Substitutions in a minibinder against a YlxR domain-containing protein

The target is a YlxR domain-containing protein from Mycoplasmatota.

Target sequence: MQKTQTNRKCIVTGKILPTEKLVRVNFDKLQNHITLDLKNQLKGRGCYFECNEENWQQITKTKGLNRAFRTNISREIYANIEKELREAQCLKKVE

Starting binder sequence: HHHNHENLSPAEREQHARYRRQLRREEREYERLRRMYERIKRRAKAAGGPSGAAQRMMDELEMMMRHVNKEMMYLRLQLQ

Predicted structure:
């Protein structure tokens, strides 16, 4: 009934923020699917980050999703997620 | 002249038109909330900082804007 505010840690900055301020990426281990989860509805393991250009660049440079999900993630998967983030227009440059 | 380089059926074109209309409505709502937020913020700055009531209103507006933004992000993906 009452909507509770859920907080998660941004995997880039370490800040704990409400999930409304974060973007979720989902890892479904059974199907080996890694996908953007804008509605926070998928059942797999999630990681969260504050979505802006600087943070996404850091994730790609340091292989942040590999670390968050403890699995090897291909360049193709990173490229597909980036394409979706840009299409959703969430990758804004931070001042 | 072209739809997003897709061969869309008449039903798909209608669905895209519905998504575009929804996106425009959300964008107008976002801008309305943003203007309210900025107005309160500007008044607070002129007064030497926000009152407790002003801060609570700004926090509420921010959460509302975040919700609307998530809807816009979703709709943009549907239109691709």
């Amino acid at each position: 009934m009452q909507k509770t505010q859920t907080n998660r840690k941004c995997i880039v900055t370490g800040k704990i923020l409400p999930t409304e301020k974060l973007v979720r990426v989902n890892f479904d281990k059974l199907q080996n699917h890694i996908t953007l989860d804008l509605k926070n509805q998928l059942k797999g393991r999630g990681c969260y980050f504050e979505c802006n250009e600087e943070n996404w660049q850091q994730i790609t440079k340091t292989k942040g999703l590999n670390r968050a999900f403890r699995t090897n993630i291909s360049r193709e998967i990173y490229a597909n997620i980036e394409k979706e983030l840009r299409e959703a227009q969430c990758l804004k440059k931070v001042e | 002249h072209h739809h997003n380089h897709e061969n869309l059926s008449p039903a798909e074109r209608e669905q895209h038109a519905r998504y575009r209309r929804q996106l425009r409505r959300e964008e107008r709502e976002y801008e309305r909330l943003r203007r309210m937020y900025e107005r309160i913020k500007r008044r607070a700055k002129a007064a030497g900082g926000p009152s407790g009531a002003a801060q609570r209103m700004m926090d509420e507006l921010e959460m509302m804007m975040r919700h609307v933004n998530k809807e816009m992000m979703y709709l943009r993906l549907q239109l691709q």

Nothing here has been measured in a laboratory: all structures and all effects on binding are a model's predictions.

1. Q: What does Y74W do to the starting binder, the first parent? A: The mutant is expected to be a stronger binder, and it becomes the parent. On the binder's second helix, Y74 rests against target loop residue K39, whereas W74 reaches L38 as well. The larger ring probably helps by covering more nonpolar surface. Binder E60 also gains a contact with target M1.

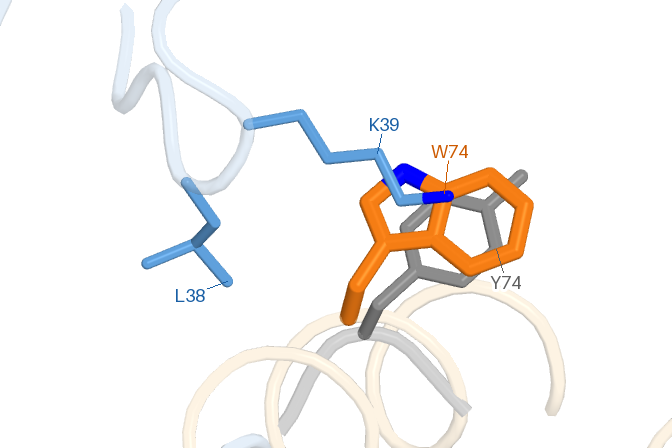
Y74W beside target L38 and K39, with the old side chain in gray, the new one in orange and target residues in blue. In every panel, a dashed line is a polar contact in that particular model; the text counts only contacts that most of the models share.

2. Q: How does M63W+K70I compare with the new parent? A: It is expected to be a much weaker binder and is dropped. In the parent, M63 lies against target P18 and E20, while K70 hydrogen-bonds to the backbone of target T19 and L22. The mutant cannot be placed reliably on the target. Isoleucine's side chain cannot make those bonds and tryptophan may be too bulky, but their effects are not separated.

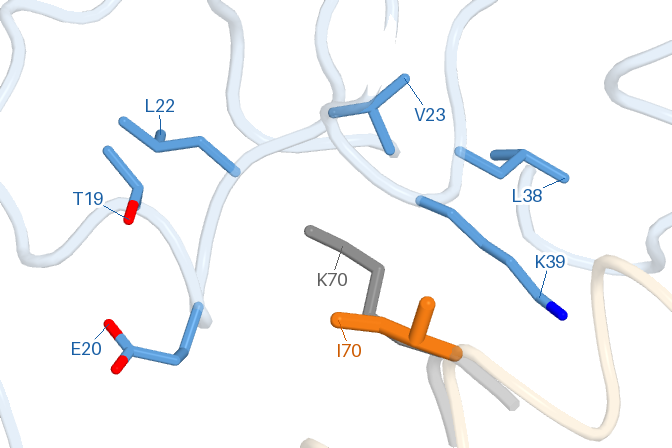
K70I with target T19, E20, L22 and L38.

3. Q: What follows from M63R+Q80K? A: A weaker binder is expected, so the parent stays. Binder M63 touches target P18 and E20, and Q80, at the binder's tip, touches target E87. Positive charges might seem suited to these glutamates, but the mutant's position is too uncertain to show whether any salt bridge forms.

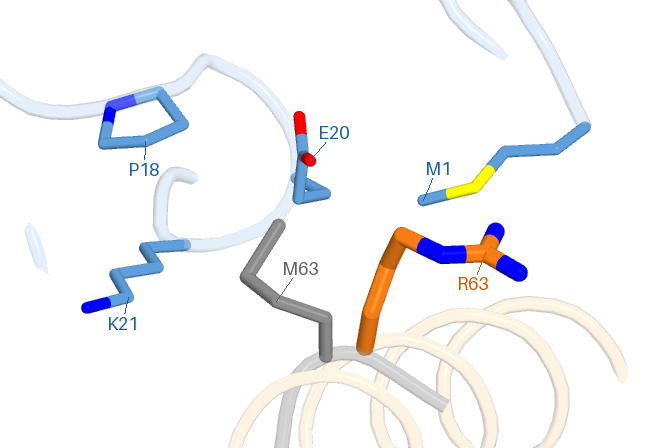
M63R with target M1, P18, E20 and K21.

4. Q: How does E62A+E71T+L77M fare? A: This mutant is expected to be a far weaker binder and is set aside. In the parent, E62 only grazes target K21, E71 forms a salt bridge with target K39, and L77 nestles among target L38, E84, E87 and A88. No dependable complex emerges for the mutant. Losing the charge pair or changing the leucine's shape could each contribute.

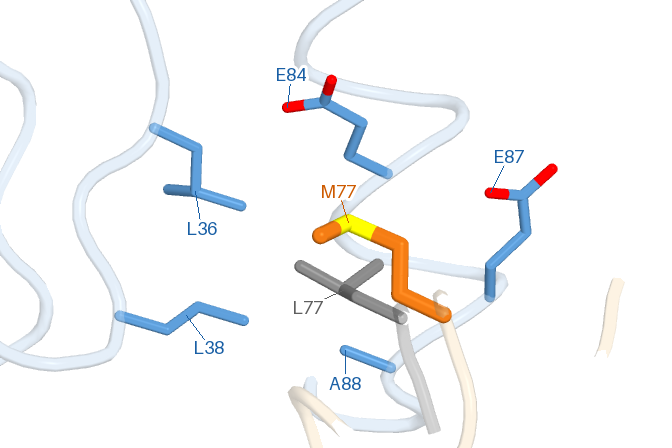
L77M with target L36, L38, E84, E87 and A88.

5. Q: What about Y19R+E60M+M73F? A: The prediction is a much weaker binder, and the parent is kept. Binder Y19, on the first helix, has no lasting target contact; E60 touches target M1, and M73 sits among target L38, A88 and C90. The new contacts are uncertain. A rigid ring may fit poorly where methionine can bend, though the other substitutions could also be responsible.

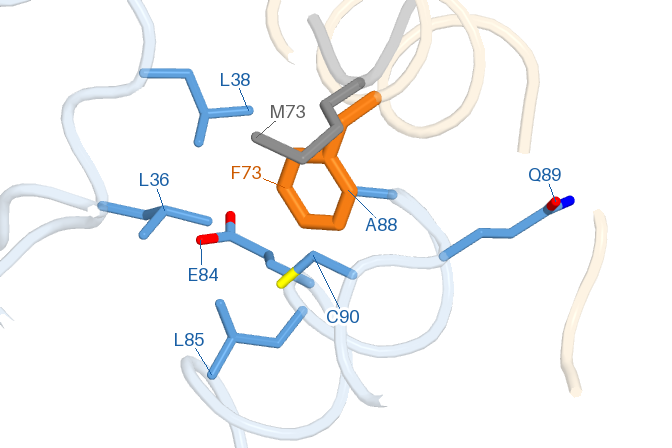
M73F, overlaid on the parent's pose, with target L38, A88, C90 and nearby residues.

6. Q: Where does K70H+M73F+R76F stand? A: It is expected to be a far weaker binder than the parent, which remains. The parent's K70 hydrogen-bonds to the target backbone at T19 and L22, and its R76 does so at A88 while leaning on A88 and Q89. The mutant has no trustworthy placement. Histidine has less reach than lysine and phenylalanine cannot donate such a bond, so both attachments may suffer, along with the fit at binder position 73.

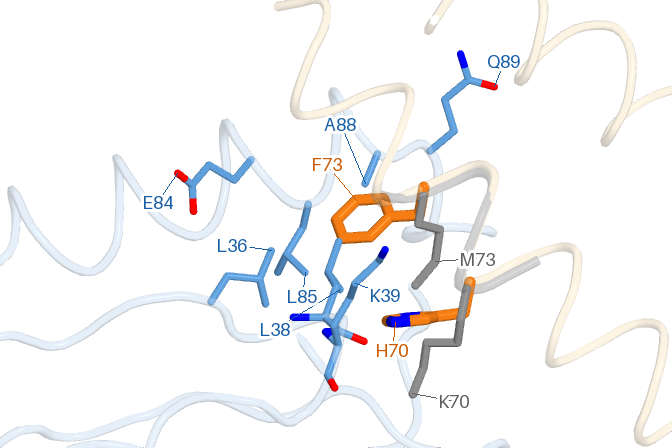
K70H+M73F, overlaid on the parent's pose, with target residues including L38, K39, A88 and Q89.

7. Q: What is the effect of M73W+L77R? A: A much weaker binder is expected, and neither substitution is kept. Binder M73 and L77 lie a helical turn apart and share target L38 and A88. How the mutant would sit is unresolved, but a bulky ring and a charged group plausibly disrupt this nonpolar patch, even with target E84 and E87 nearby.

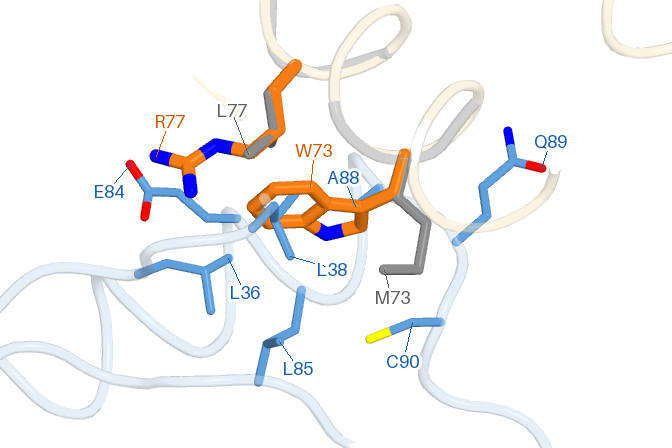
M73W+L77R, overlaid on the parent's pose, with target residues including L38, E84, A88 and C90.

8. Q: How does the parent respond to E71D+M73Y? A: The mutant is expected to be a far weaker binder and is discarded. Aspartate retains the charge that pairs binder E71 with target K39, but on a shorter arm. Tyrosine replaces the methionine that meets target L38, A88 and C90. Without a reliable model of the mutant complex, poor reach and poor fit both remain possible.

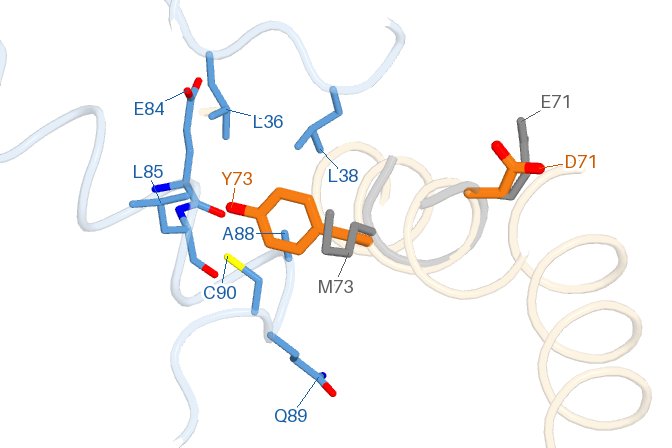
E71D+M73Y, overlaid on the parent's pose, with target residues including L38, A88, Q89 and C90.

9. Q: What does L77Y do alone? A: It is expected to make a much weaker binder, so leucine stays. Binder L77 fits between target L38 and the target helix bearing E84, E87 and A88. With tyrosine, no convincing bound arrangement is found. Since nothing else changes, the likely reading is that this site accommodates a long, polar-tipped ring poorly.

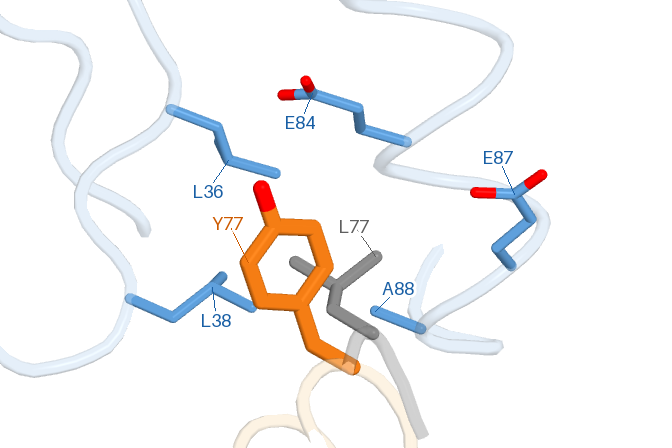
L77Y with target L36, L38, E84, E87 and A88.

10. Q: What comes of M63A+K70R+W74Y? A: It is expected to be about as strong a binder as the parent, which is retained. A63 loses methionine's contacts with target P18 and E20, Y74 keeps target K39 but gives up L38, and binder E60 leaves target M1. Where K70 bonds to the target backbone at T19 and L22, R70 bonds at E20, L22 and L38 and also rests against L38. These gains may offset the losses.

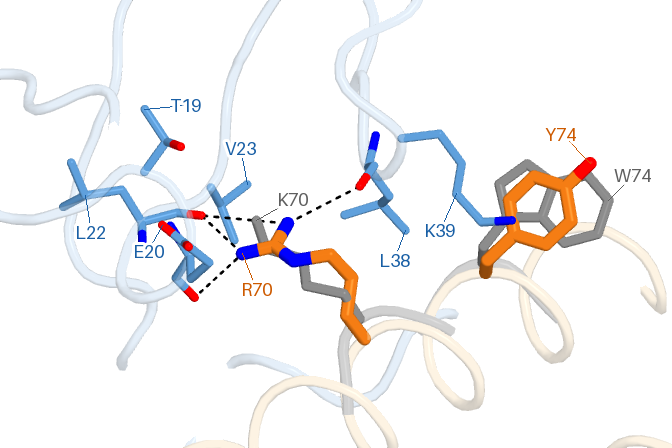
K70R+W74Y with target T19, E20, L22, L38 and K39.

11. Q: And M73D+R76Y? A: This pair is expected to give a far weaker binder and is not carried forward. The mutant's contacts cannot be assigned with confidence. Aspartate would bring a charge to target L38, A88 and C90, where burial is probably costly, and tyrosine may fail to reproduce binder R76's hydrogen bond to the target A88 backbone.

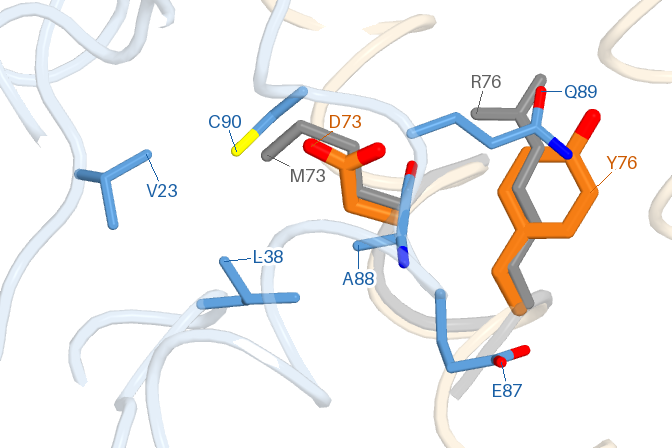
M73D+R76Y, overlaid on the parent's pose, with target residues including L38, A88, Q89 and C90.

12. Q: How does R66N+K70R+E71L rank? A: It is expected to be a weaker binder, leaving the parent in place. Binder R66 lies against target E20 and K21, close to the lysine's like charge. Asparagine removes that charge, but leucine at 71 forfeits the salt bridge to target K39. The mutant's pose is uncertain. As R70 is tolerated in mutant 10, suspicion leans toward the other two substitutions.

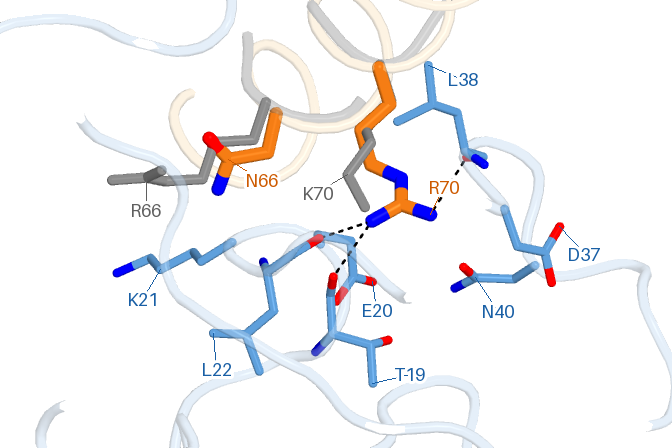
R66N+K70R with target residues including T19, E20, K21 and L22.

13. Q: What happens with E71D+M73V? A: A far weaker binder is predicted, and the parent carries on. No well-defined complex shows what becomes of binder E71's salt bridge to target K39, or of M73's contacts with target L38, A88 and C90. Both replacements are shorter, so either may meet its partners less well.

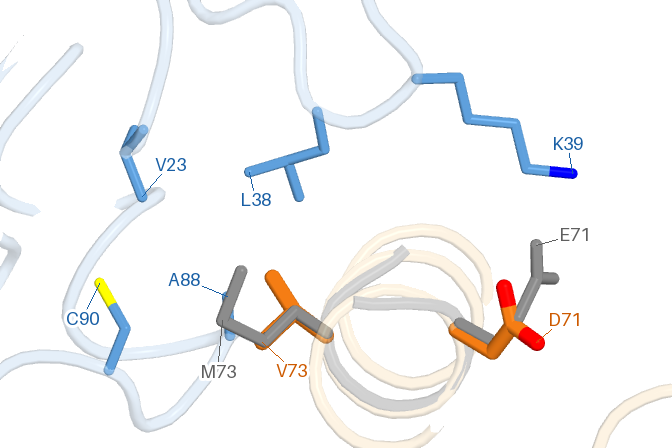
E71D+M73V, overlaid on the parent's pose, with target V23, L38, K39, A88 and C90.

14. Q: Does K70M+E71D change the prediction? A: Yes, it is expected to be a much weaker binder and is dropped. Methionine resembles lysine in shape but lacks the amino group that bonds to the target backbone at T19 and L22. Aspartate may also strain the pairing with target K39. The mutant has no reliable placement, and E71D never appears alone, so its share is unknown.

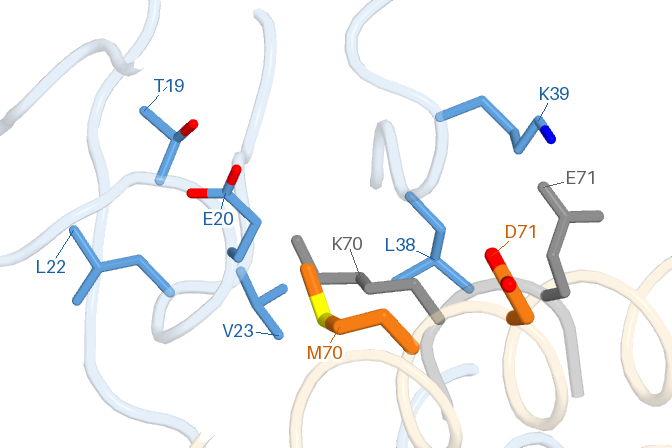
K70M+E71D with target T19, E20, L22, L38 and K39.

15. Q: What results from R66A+L77I? A: The mutant is expected to be a much stronger binder and becomes the parent. A66 still touches target E20 but no longer holds a positive charge beside target K21. I77 keeps target E84 and A88 while losing L38 and E87, and binder E60 loses target M1. Relief of charge repulsion is a plausible explanation, although neither substitution is tested alone.

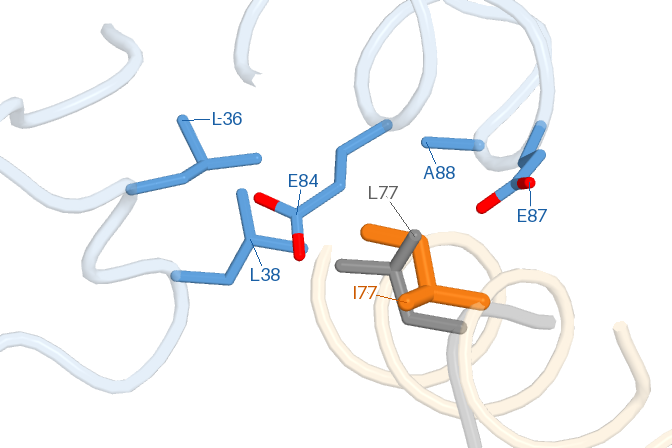
L77I with target L36, L38, E84, E87 and A88.

16. Q: How does M73V affect this parent? A: A far weaker binder is expected, so methionine is retained. V73 touches the same target residues, L38, A88 and C90. Elsewhere, binder K70 gains contact with target E20 and binder I77 loses target E84. These small shifts do not readily explain so large a drop; the short, branched valine may fill the site less snugly.

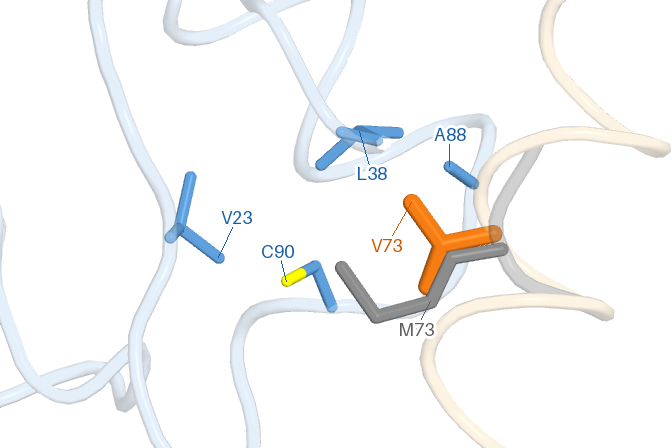
M73V with target V23, L38, A88 and C90.

17. Q: What does R34K+H67R+I77L bring? A: It is expected to be a stronger binder and takes over as the parent. Binder H67 has no persistent target contact, whereas R67 lies along target E20 and forms a salt bridge with it. L77 regains target L38 and E87, and binder A66 now touches target K21. Position 34, on the binder's first helix, makes no steady contact either way. The salt bridge, the restored leucine or both probably account for the gain.

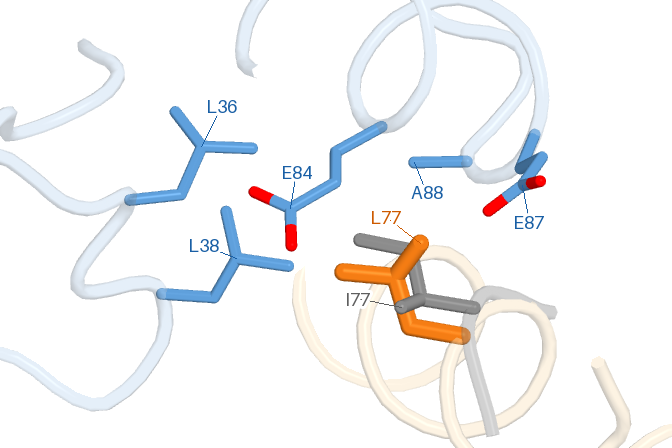
I77L with target L36, L38, E84, E87 and A88.

18. Q: How does M63Q compare? A: The mutant is expected to be a weaker binder, and the parent stands. Binder Q63 trades methionine's contacts with target P18 and E20 for a hydrogen bond to target Q5. In this parent, the polar bond apparently does not repay the lost packing.

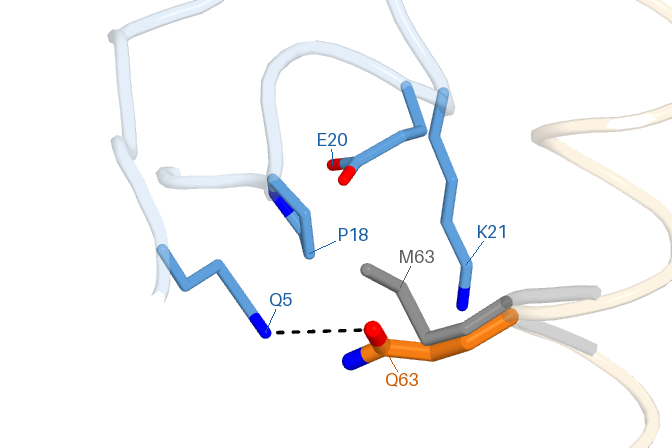
M63Q with target Q5, P18, E20 and K21.

The best design overall is mutant 17, which differs from the start by R34K+R66A+H67R+Y74W. It is expected to be a much stronger binder than the start, and its interface is modelled with confidence.

Final binder sequence: HHHNHENLSPAEREQHARYRRQLRREEREYERLKRMYERIKRRAKAAGGPSGAAQRMMDELEMMMARVNKEMMWLRLQLQ

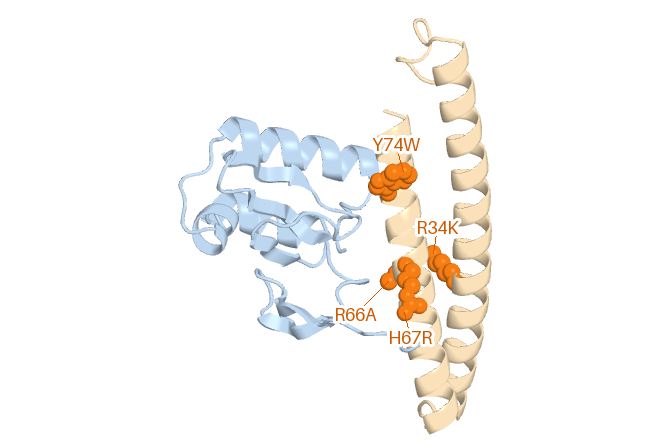
The whole final complex, with the target in pale blue, the binder in pale orange and the side chains that differ from the start as orange spheres.

The predictions favor a binder whose second helix gathers nonpolar side chains around target L38. Flexible methionine suits binder position 73, where it also meets target A88 and C90. Tryptophan is preferred to tyrosine at 74, spanning target L38 and K39, and leucine or isoleucine suits 77, against the target helix. Farther along the interface, methionine at 63 covers target P18 and E20.

Around this patch, the favored designs keep long hydrogen-bond donors for the target backbone: lysine, or perhaps arginine, at binder position 70 and arginine at 76. Their charges complement the target's, with binder E62, R67 and E71 pairing with target K21, E20 and K39 respectively, and a small, neutral alanine sits at 66. Support for these choices comes from modelled contacts and combined substitutions, so their individual worth is less certain.

The predictions argue most directly against valine at binder position 73, tyrosine at 77 and glutamine at 63. More tentatively, they disfavor aromatic or charged residues at 73, arginine at 77, a positive charge at 66 beside target K21, shortening or neutralizing binder E71, and giving up the long donors at 70 and 76.